# Mutating a nanobody against an HNH homing endonuclease

The target is an HNH homing endonuclease from an unclassified Saclayvirus.

Target sequence: MQTSTKYDVGFDSDGLLVSPNGILYKGDGSIRTLYDNGKGYKFVRIHKRGTKEAKQFYVHRLVAEMFIGCVDGLQVNHIDGDKSNNCVSNLEIVTPKENIKHSHETGLSKPRRKYGSTEFRSDKVFTQAYLFVKIGVGNITQIAESLNMSRTTLSSVMNKRTHARLTNMLDEVFNL

Starting nanobody, numbered sequentially: EVQLVESGGGLVQAGGSLRLSCVASGITVFESALAWYRQPPGNERDWVATILYNFIAYADSVKGRFTVSRDNAKNTLYLQMNSLEPEDTATYYCWDYENNIWGQGTLVTVSS

Co-folded model of the target and the binder:
Amino acid sequence: MQTSTKYDVGFDSDGLLVSPNGILYKGDGSIRTLYDNGKGYKFVRIHKRGTKEAKQFYVHRLVAEMFIGCVDGLQVNHIDGDKSNNCVSNLEIVTPKENIKHSHETGLSKPRRKYGSTEFRSDKVFTQAYLFVKIGVGNITQIAESLNMSRTTLSSVMNKRTHARLTNMLDEVFNL
Amino acid sequence: EVQLVESGGGLVQAGGSLRLSCVASGITVFESALAWYRQPPGNERDWVATILYNFIAYADSVKGRFTVSRDNAKNTLYLQMNSLEPEDTATYYCWDYENNIWGQGTLVTVSS
């Protein structure tokens, strides 16, 4: 076995990759089955390796946490109202109404947060893109499409023409 | 300012289990490249596992026996160690790659 790198969601599992278009993958690159909670919210079940124990994770919350910011104690809304559209561009993190006064009093938090193209958020996307290509899940074209970036952009990352500081770190910490 | 504090070490018989904790401050565990290392008596530090976002990698010597997890609300990294062997005896450290900060370590002794 060449590598033991895998995604985890708080316990040993078969892995999780979160794409900005709301598609979720296992560590082997296969697409995860989505379930509906009966009200239109999509979720995945992730089993602990070697057991029947599993946890449920809502797709919109995973995507928002990965690409926008911390969702603990906050709501994640679908901007167009379509709960099956979990593209990060359709998500926003909102402070519940009862907490808005506290946010305004301090001036330190925004009541609504949306995905932006800041370099900080791009590092999460490029980390997943780089690692998935390096461990052989798919080719550059497939992975770029799945993570909503151009093939040219990802090719530049893989050849270390761009984001070399990030990809050099990833090579070191994951022994690639 | 960045601090990592390990706990949960102790004496355990072979085949036993322990869960180590690493409480972080000054960083966010989900967004930081964090690792577990161990230093057996009289030896160099050995890599055990790395976690960043949802990616986890394990050293071959611990794969299948050790599991890394974290609790983002408590900003804590865990190492669940199962099926312990005497060769797992070491001081276990958590490490923050970007700041090059180590915890003080927690001693694990596995008796035969």

All structures and outcomes here are computed predictions rather than measurements, and real binding may differ.

## CDR2 and its neighbouring loops

Q: What does Thr50Ser/Ile56Thr/Tyr58Lys, in the binder's CDR2, do to the starting design?

A: Predicted affinity rises, and this becomes the reference, the best design so far and the basis for further mutations. Ser50, like threonine, lies against target Val173 and Phe174 and hydrogen-bonds to the Val173 backbone. Position 56 trades a bond to the backbone of target Lys6 for one to that of Asp8, while Lys58 only grazes the target. The binder also moves, so no single mutation can take the credit.

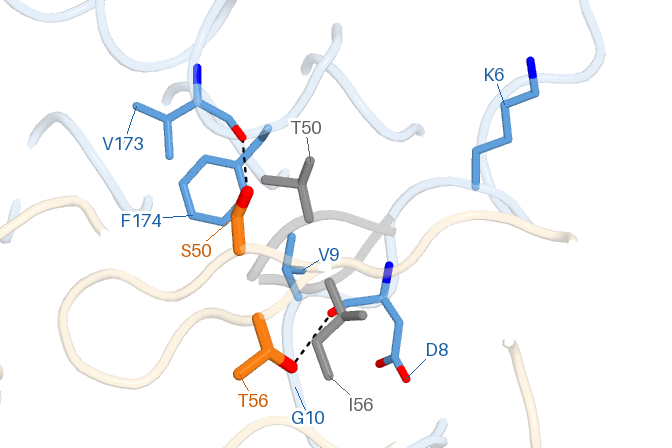
Ile56Thr and Thr50Ser near target Lys6, Asp8, Val173 and Phe174, with old side chains gray, new ones orange and target residues blue. Here and below, any dashes link polar atoms that lie close in one sampled model; the text counts only contacts that most of the models share.

Q: How does Ala57Gly/Tyr97Thr, spanning CDR2 and CDR3, compare?

A: It badly underperforms the reference in silico. Gly57 nearly loses alanine's contact with target Phe174. Tyr97 covers target Met169, Glu172 and Val173, whereas threonine reaches only Val173 in an altered pose. Both smaller residues probably leave hydrophobic surface uncovered.

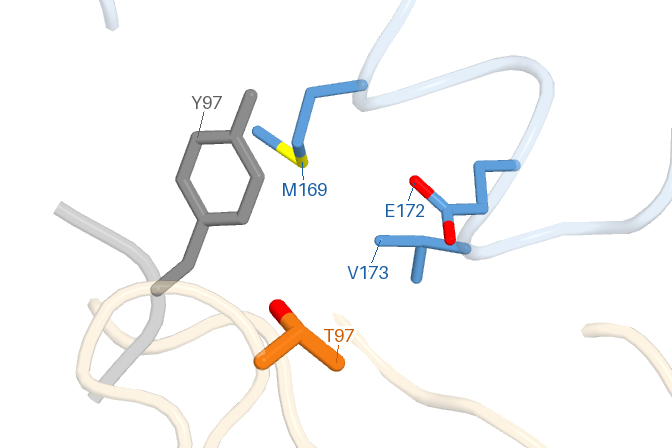
Tyr97Thr beside target Met169, Glu172 and Val173.

Q: What happens with Phe30Leu/Ser50Thr/Phe55Ser, which brings in CDR1?

A: Predicted affinity falls steeply, and the binder cannot be placed reliably. In the reference, Phe30 touches target Glu65 and Cys70, and Phe55 nestles among target residues including Leu131, Phe132 and Phe174. Putting a small polar serine in that greasy patch is a plausible cause.

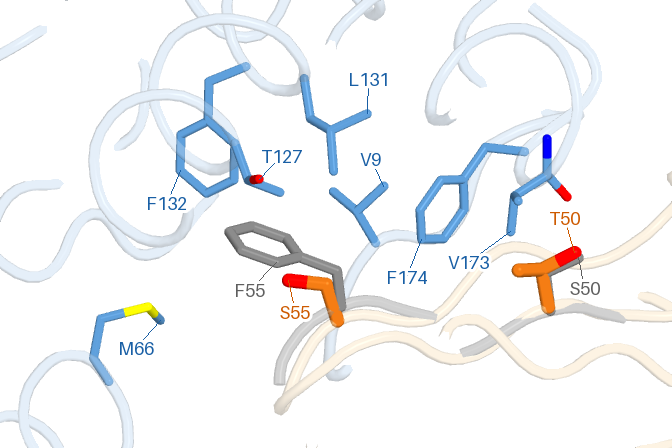
Phe55Ser and Ser50Thr, laid onto the reference pose, near target Leu131, Phe132, Val173 and Phe174.

Q: And Leu52Phe/Ala57Gln, both in CDR2?

A: The pair is expected to hurt greatly. Leu52 and Ala57 both rest on target Phe174, and Leu52 also meets target Met169. Larger side chains may not fit there, but no dependable pose emerges to confirm this.

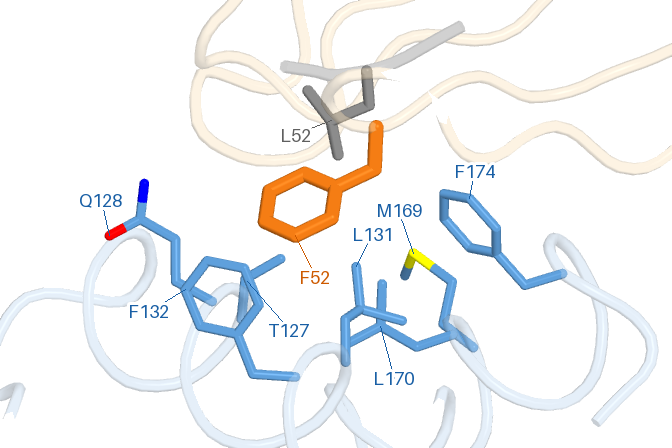
Leu52Phe with target Leu131, Met169 and Phe174.

Q: What follows from Ser50Thr/Thr56Ile/Tyr97Arg?

A: The modelled interaction gets much weaker. Thr50 keeps serine's contacts and Arg97 forms a salt bridge with target Glu172, but Ile56 loses the hydrogen bond to the target's Asp8 backbone, and the binder shifts. The contacts do not single out a cause.

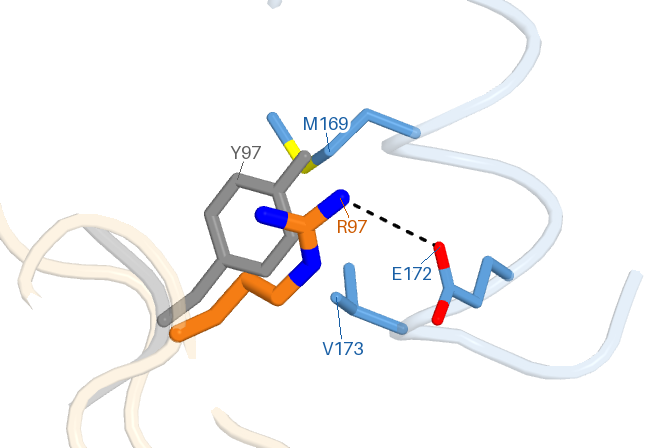
Tyr97Arg near target Met169, Glu172 and Val173, with the old binder laid onto the new pose.

Q: How does Phe30Leu/Ser50Thr/Asn54Ser fare?

A: It underperforms by a wide margin in silico. Ser54 keeps asparagine's contact with target Met66 and adds a backbone bond to target Lys6. However, the binder repositions, Leu30 has no lasting contact, and Thr50 lacks the bond to target Val173. These losses seem to outweigh the gain.

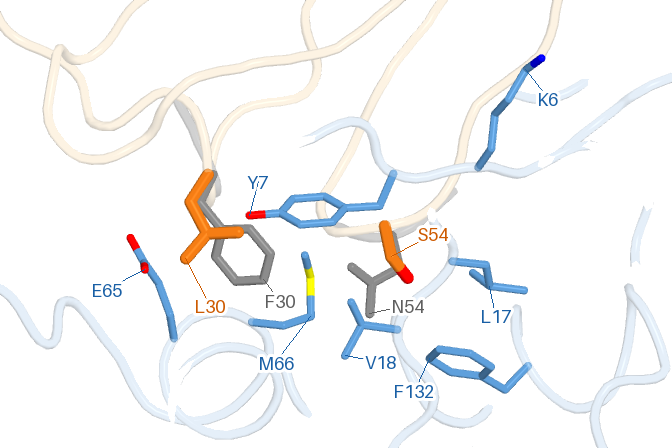
Asn54Ser and Phe30Leu near target Lys6, Glu65 and Met66, with the old binder laid onto the new pose.

## The target surfaces around Met66 and Glu172

Q: What does Asn54Tyr/Thr56Ile do in CDR2?

A: The modelled interaction gets stronger, and both mutations enter the reference. Where Asn54 touches only target Met66, Tyr54 also reaches target Phe11, Leu16, Val18 and Leu62, and hydrogen-bonds to Glu65 and the Gly10 backbone. Ile56 gives up the bond to target Asp8, while binder Glu31 gains a salt bridge with target Lys124. Tyrosine is the likelier contributor, since its ring and hydroxyl suit a hydrophobic pocket with a polar edge.

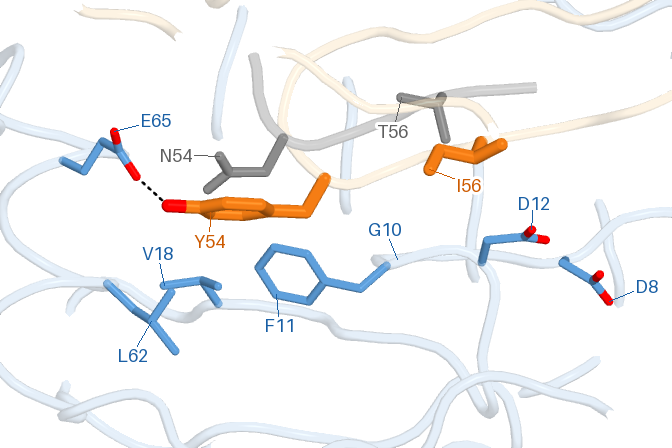
Asn54Tyr and Thr56Ile among target Asp8, Gly10, Phe11, Val18, Leu62 and Glu65.

Q: Where does Ser50Gly/Tyr97Arg lead?

A: Predicted affinity falls, so the reference stands. Arg97 pairs with target Glu172, but Gly50 loses the hydrogen bond to target Val173 and most of its packing. The binder moves, and its Phe30 leaves target Glu65 and Met66. Serine's hydroxyl may help hold the loop in place.

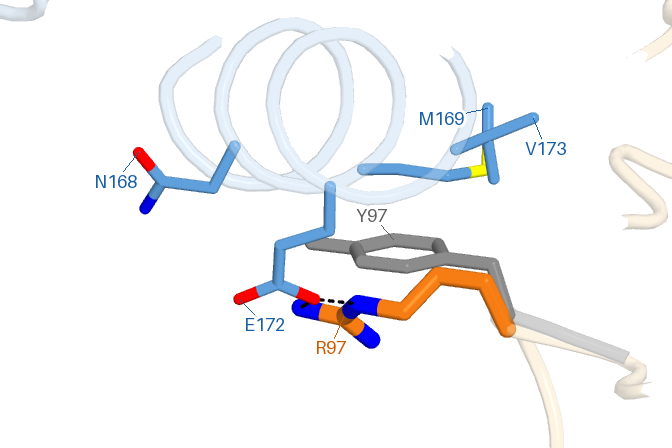
Tyr97Arg beside target Met169, Glu172 and Val173, with the old binder laid onto the new pose.

Q: What about Thr28Asp/Tyr97Arg?

A: This variant outperforms the reference in silico and replaces it. Position 28, in CDR1, makes no stable contact before or after. Arg97 preserves tyrosine's packing and turns a hydrogen bond with target Glu172 into a salt bridge, and binder Tyr54 gains a bond to the target's Leu62 backbone. Arginine's long stem and charged tip seem to suit this site, suggesting that its earlier setbacks arise from the accompanying mutations, though Asp28 may contribute here.

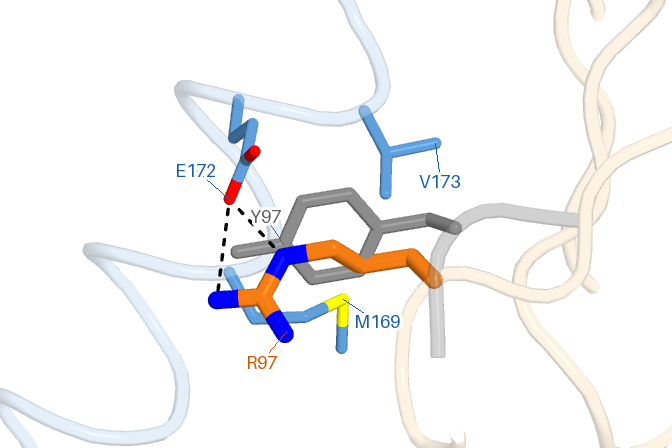
Tyr97Arg with target Met169, Glu172 and Val173.

## Positions 53 to 57 and CDR3

Q: How does the design respond to Tyr53Phe/Tyr54Asn?

A: Its predicted affinity falls sharply. Phe53 stays against target Lys124 and Thr127 but loses Met66. In a shifted pose, Asn54 merely brushes the target, without tyrosine's packing or hydrogen bonds. The vacated pocket is probably the larger cost.

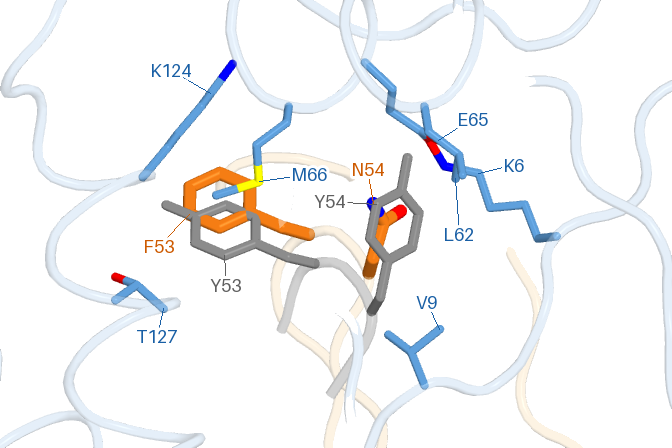
Tyr54Asn and Tyr53Phe near target Leu62, Glu65, Met66, Lys124 and Thr127.

Q: What is the effect of Ile56Leu/Trp95Lys?

A: These mutations are expected to hurt substantially. Position 56 exchanges target Asp8 for Gly10. In CDR3, Trp95 lies against target Glu172, yet lysine finds no steady partner despite its complementary charge. Binder Phe55 also loses target Phe132, so the original residues may support neighbouring contacts.

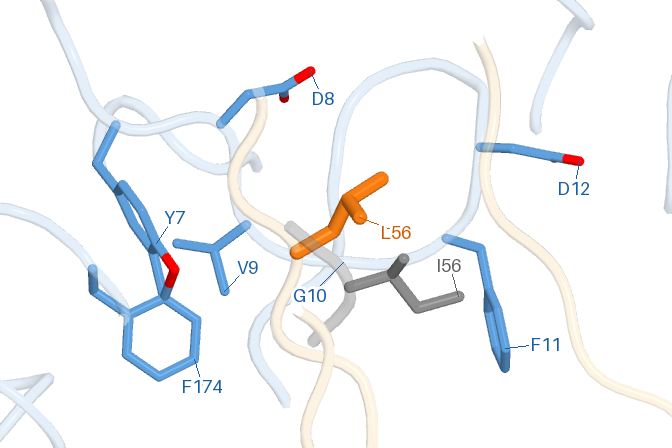
Ile56Leu alongside target Asp8, Val9 and Gly10.

Q: What comes of Tyr54Ser/Arg97Lys?

A: A far weaker modelled interaction results. Lys97 retains arginine's packing and salt bridge, but Ser54 keeps only target Met66 from the pocket, and the binder shifts. This points toward the missing ring more than the exchange of positive side chains.

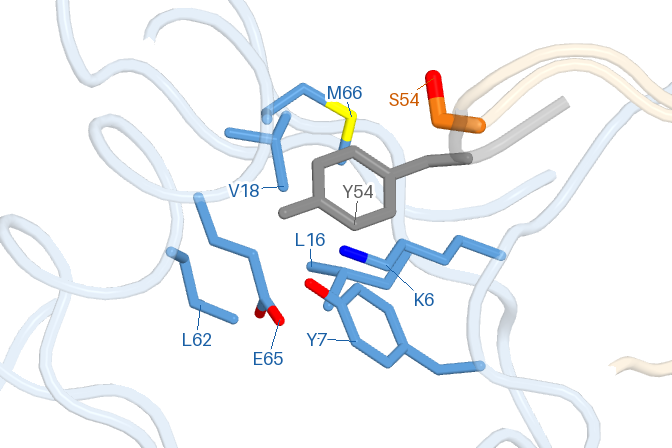
Tyr54Ser with target Leu16, Val18, Leu62, Glu65 and Met66.

Q: How do the same mutations do within Ser50Thr/Tyr54Ser/Arg97Lys?

A: In silico, this trial also greatly underperforms the reference. Thr50 and Lys97 preserve their predecessors' contacts, while Ser54 scarcely reaches the target. Binder Phe30 and Tyr53 both come away from target Met66, suggesting that Tyr54 helps seat its neighbours.

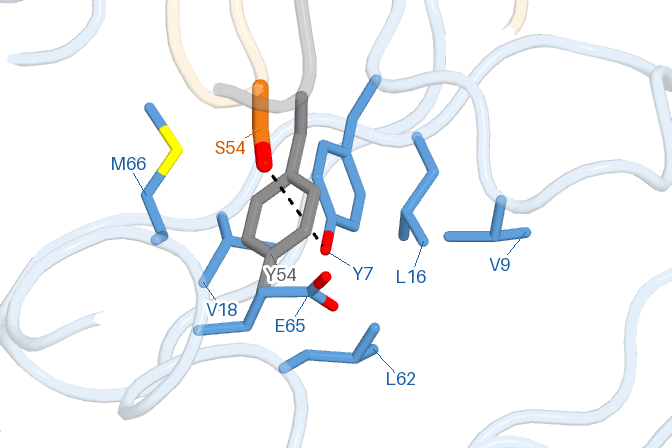
Tyr54Ser near target Tyr7, Val9, Leu62 and Met66.

Q: And within Tyr54Ser/Ile56Thr/Arg97Lys?

A: Predicted affinity falls far below the reference. Lys97 keeps the salt bridge, but Ser54 touches only target Met66, and Thr56 replaces packing against target Asp8 with glancing contacts as the binder moves. Threonine, part of an earlier improvement, does not rescue this combination.

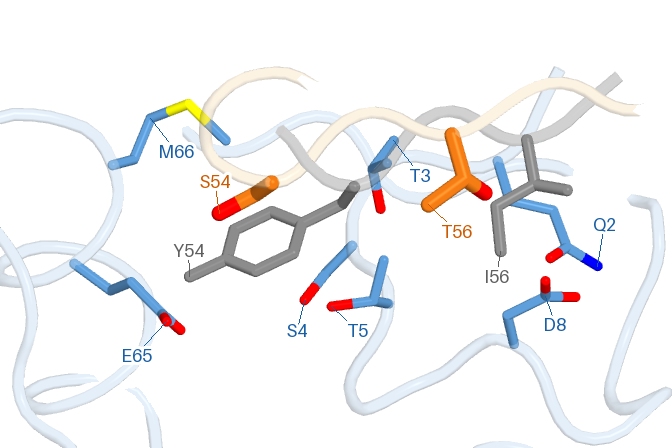
Tyr54Ser and Ile56Thr near target Ser4, Asp8, Glu65 and Met66.

Q: What does Leu34Met/Tyr54His/Ala57Val bring?

A: The modelled interaction becomes much weaker. Position 34, in CDR1, only skims target Val173 either way. His54 contacts just target Val9, and Val57 keeps target Phe174 but loses Phe11. Histidine's smaller, more polar ring appears a poor substitute for tyrosine, although the trial does not isolate it.

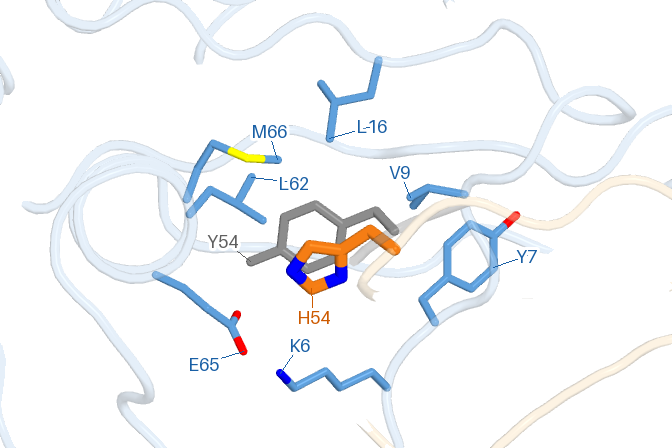
Tyr54His among target Val9, Leu16, Leu62, Glu65 and Met66.

## The whole interface

The best design comes from the Thr28Asp/Tyr97Arg trial and far outperforms the start in silico. It carries Thr28Asp/Thr50Ser/Asn54Tyr/Tyr58Lys/Tyr97Arg, with isoleucine restored at 56, and its interface is confidently predicted.

Final sequence: EVQLVESGGGLVQAGGSLRLSCVASGIDVFESALAWYRQPPGNERDWVASILYYFIAKADSVKGRFTVSRDNAKNTLYLQMNSLEPEDTATYYCWDRENNIWGQGTLVTVSS

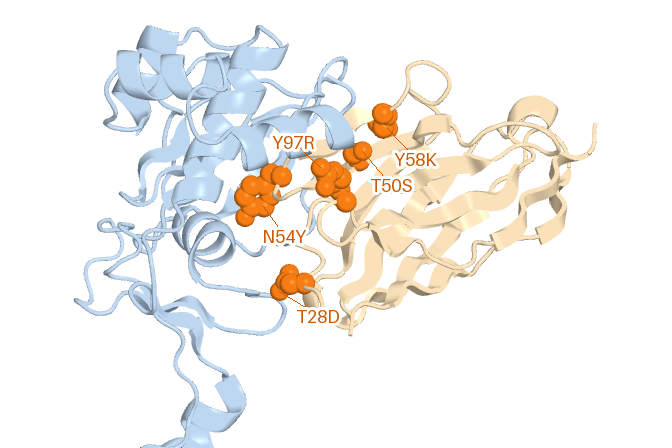
The final complex, with the target pale blue, the binder pale orange and side chains that differ from the start as orange spheres.

The predictions favor a binder anchored by two CDR2 aromatics: Tyr54 in the pocket lined by target Leu16, Val18, Leu62 and Met66, hydrogen-bonded to Glu65, and Phe55 against target Leu131, Phe132 and Phe174. Around target Val173 and Phe174, they favor a small hydrogen-bond donor at binder position 50, leucine at 52 and alanine at 57. In CDR3, they favor Trp95 and a long, positive side chain at 97 that covers target Met169 and Val173 while pairing with Glu172. At the edges, binder Phe30 covers target Glu65 and Met66, and binder Glu31 and Lys58 pair with target Lys124 and Asp12, respectively.

The predictions argue against smaller polar residues at 54 or 55, glycine at 50 or 57, extra bulk at 52 or 57, lysine at 95 and a short side chain at 97. Because every trial combines mutations, each of these preferences remains an inference.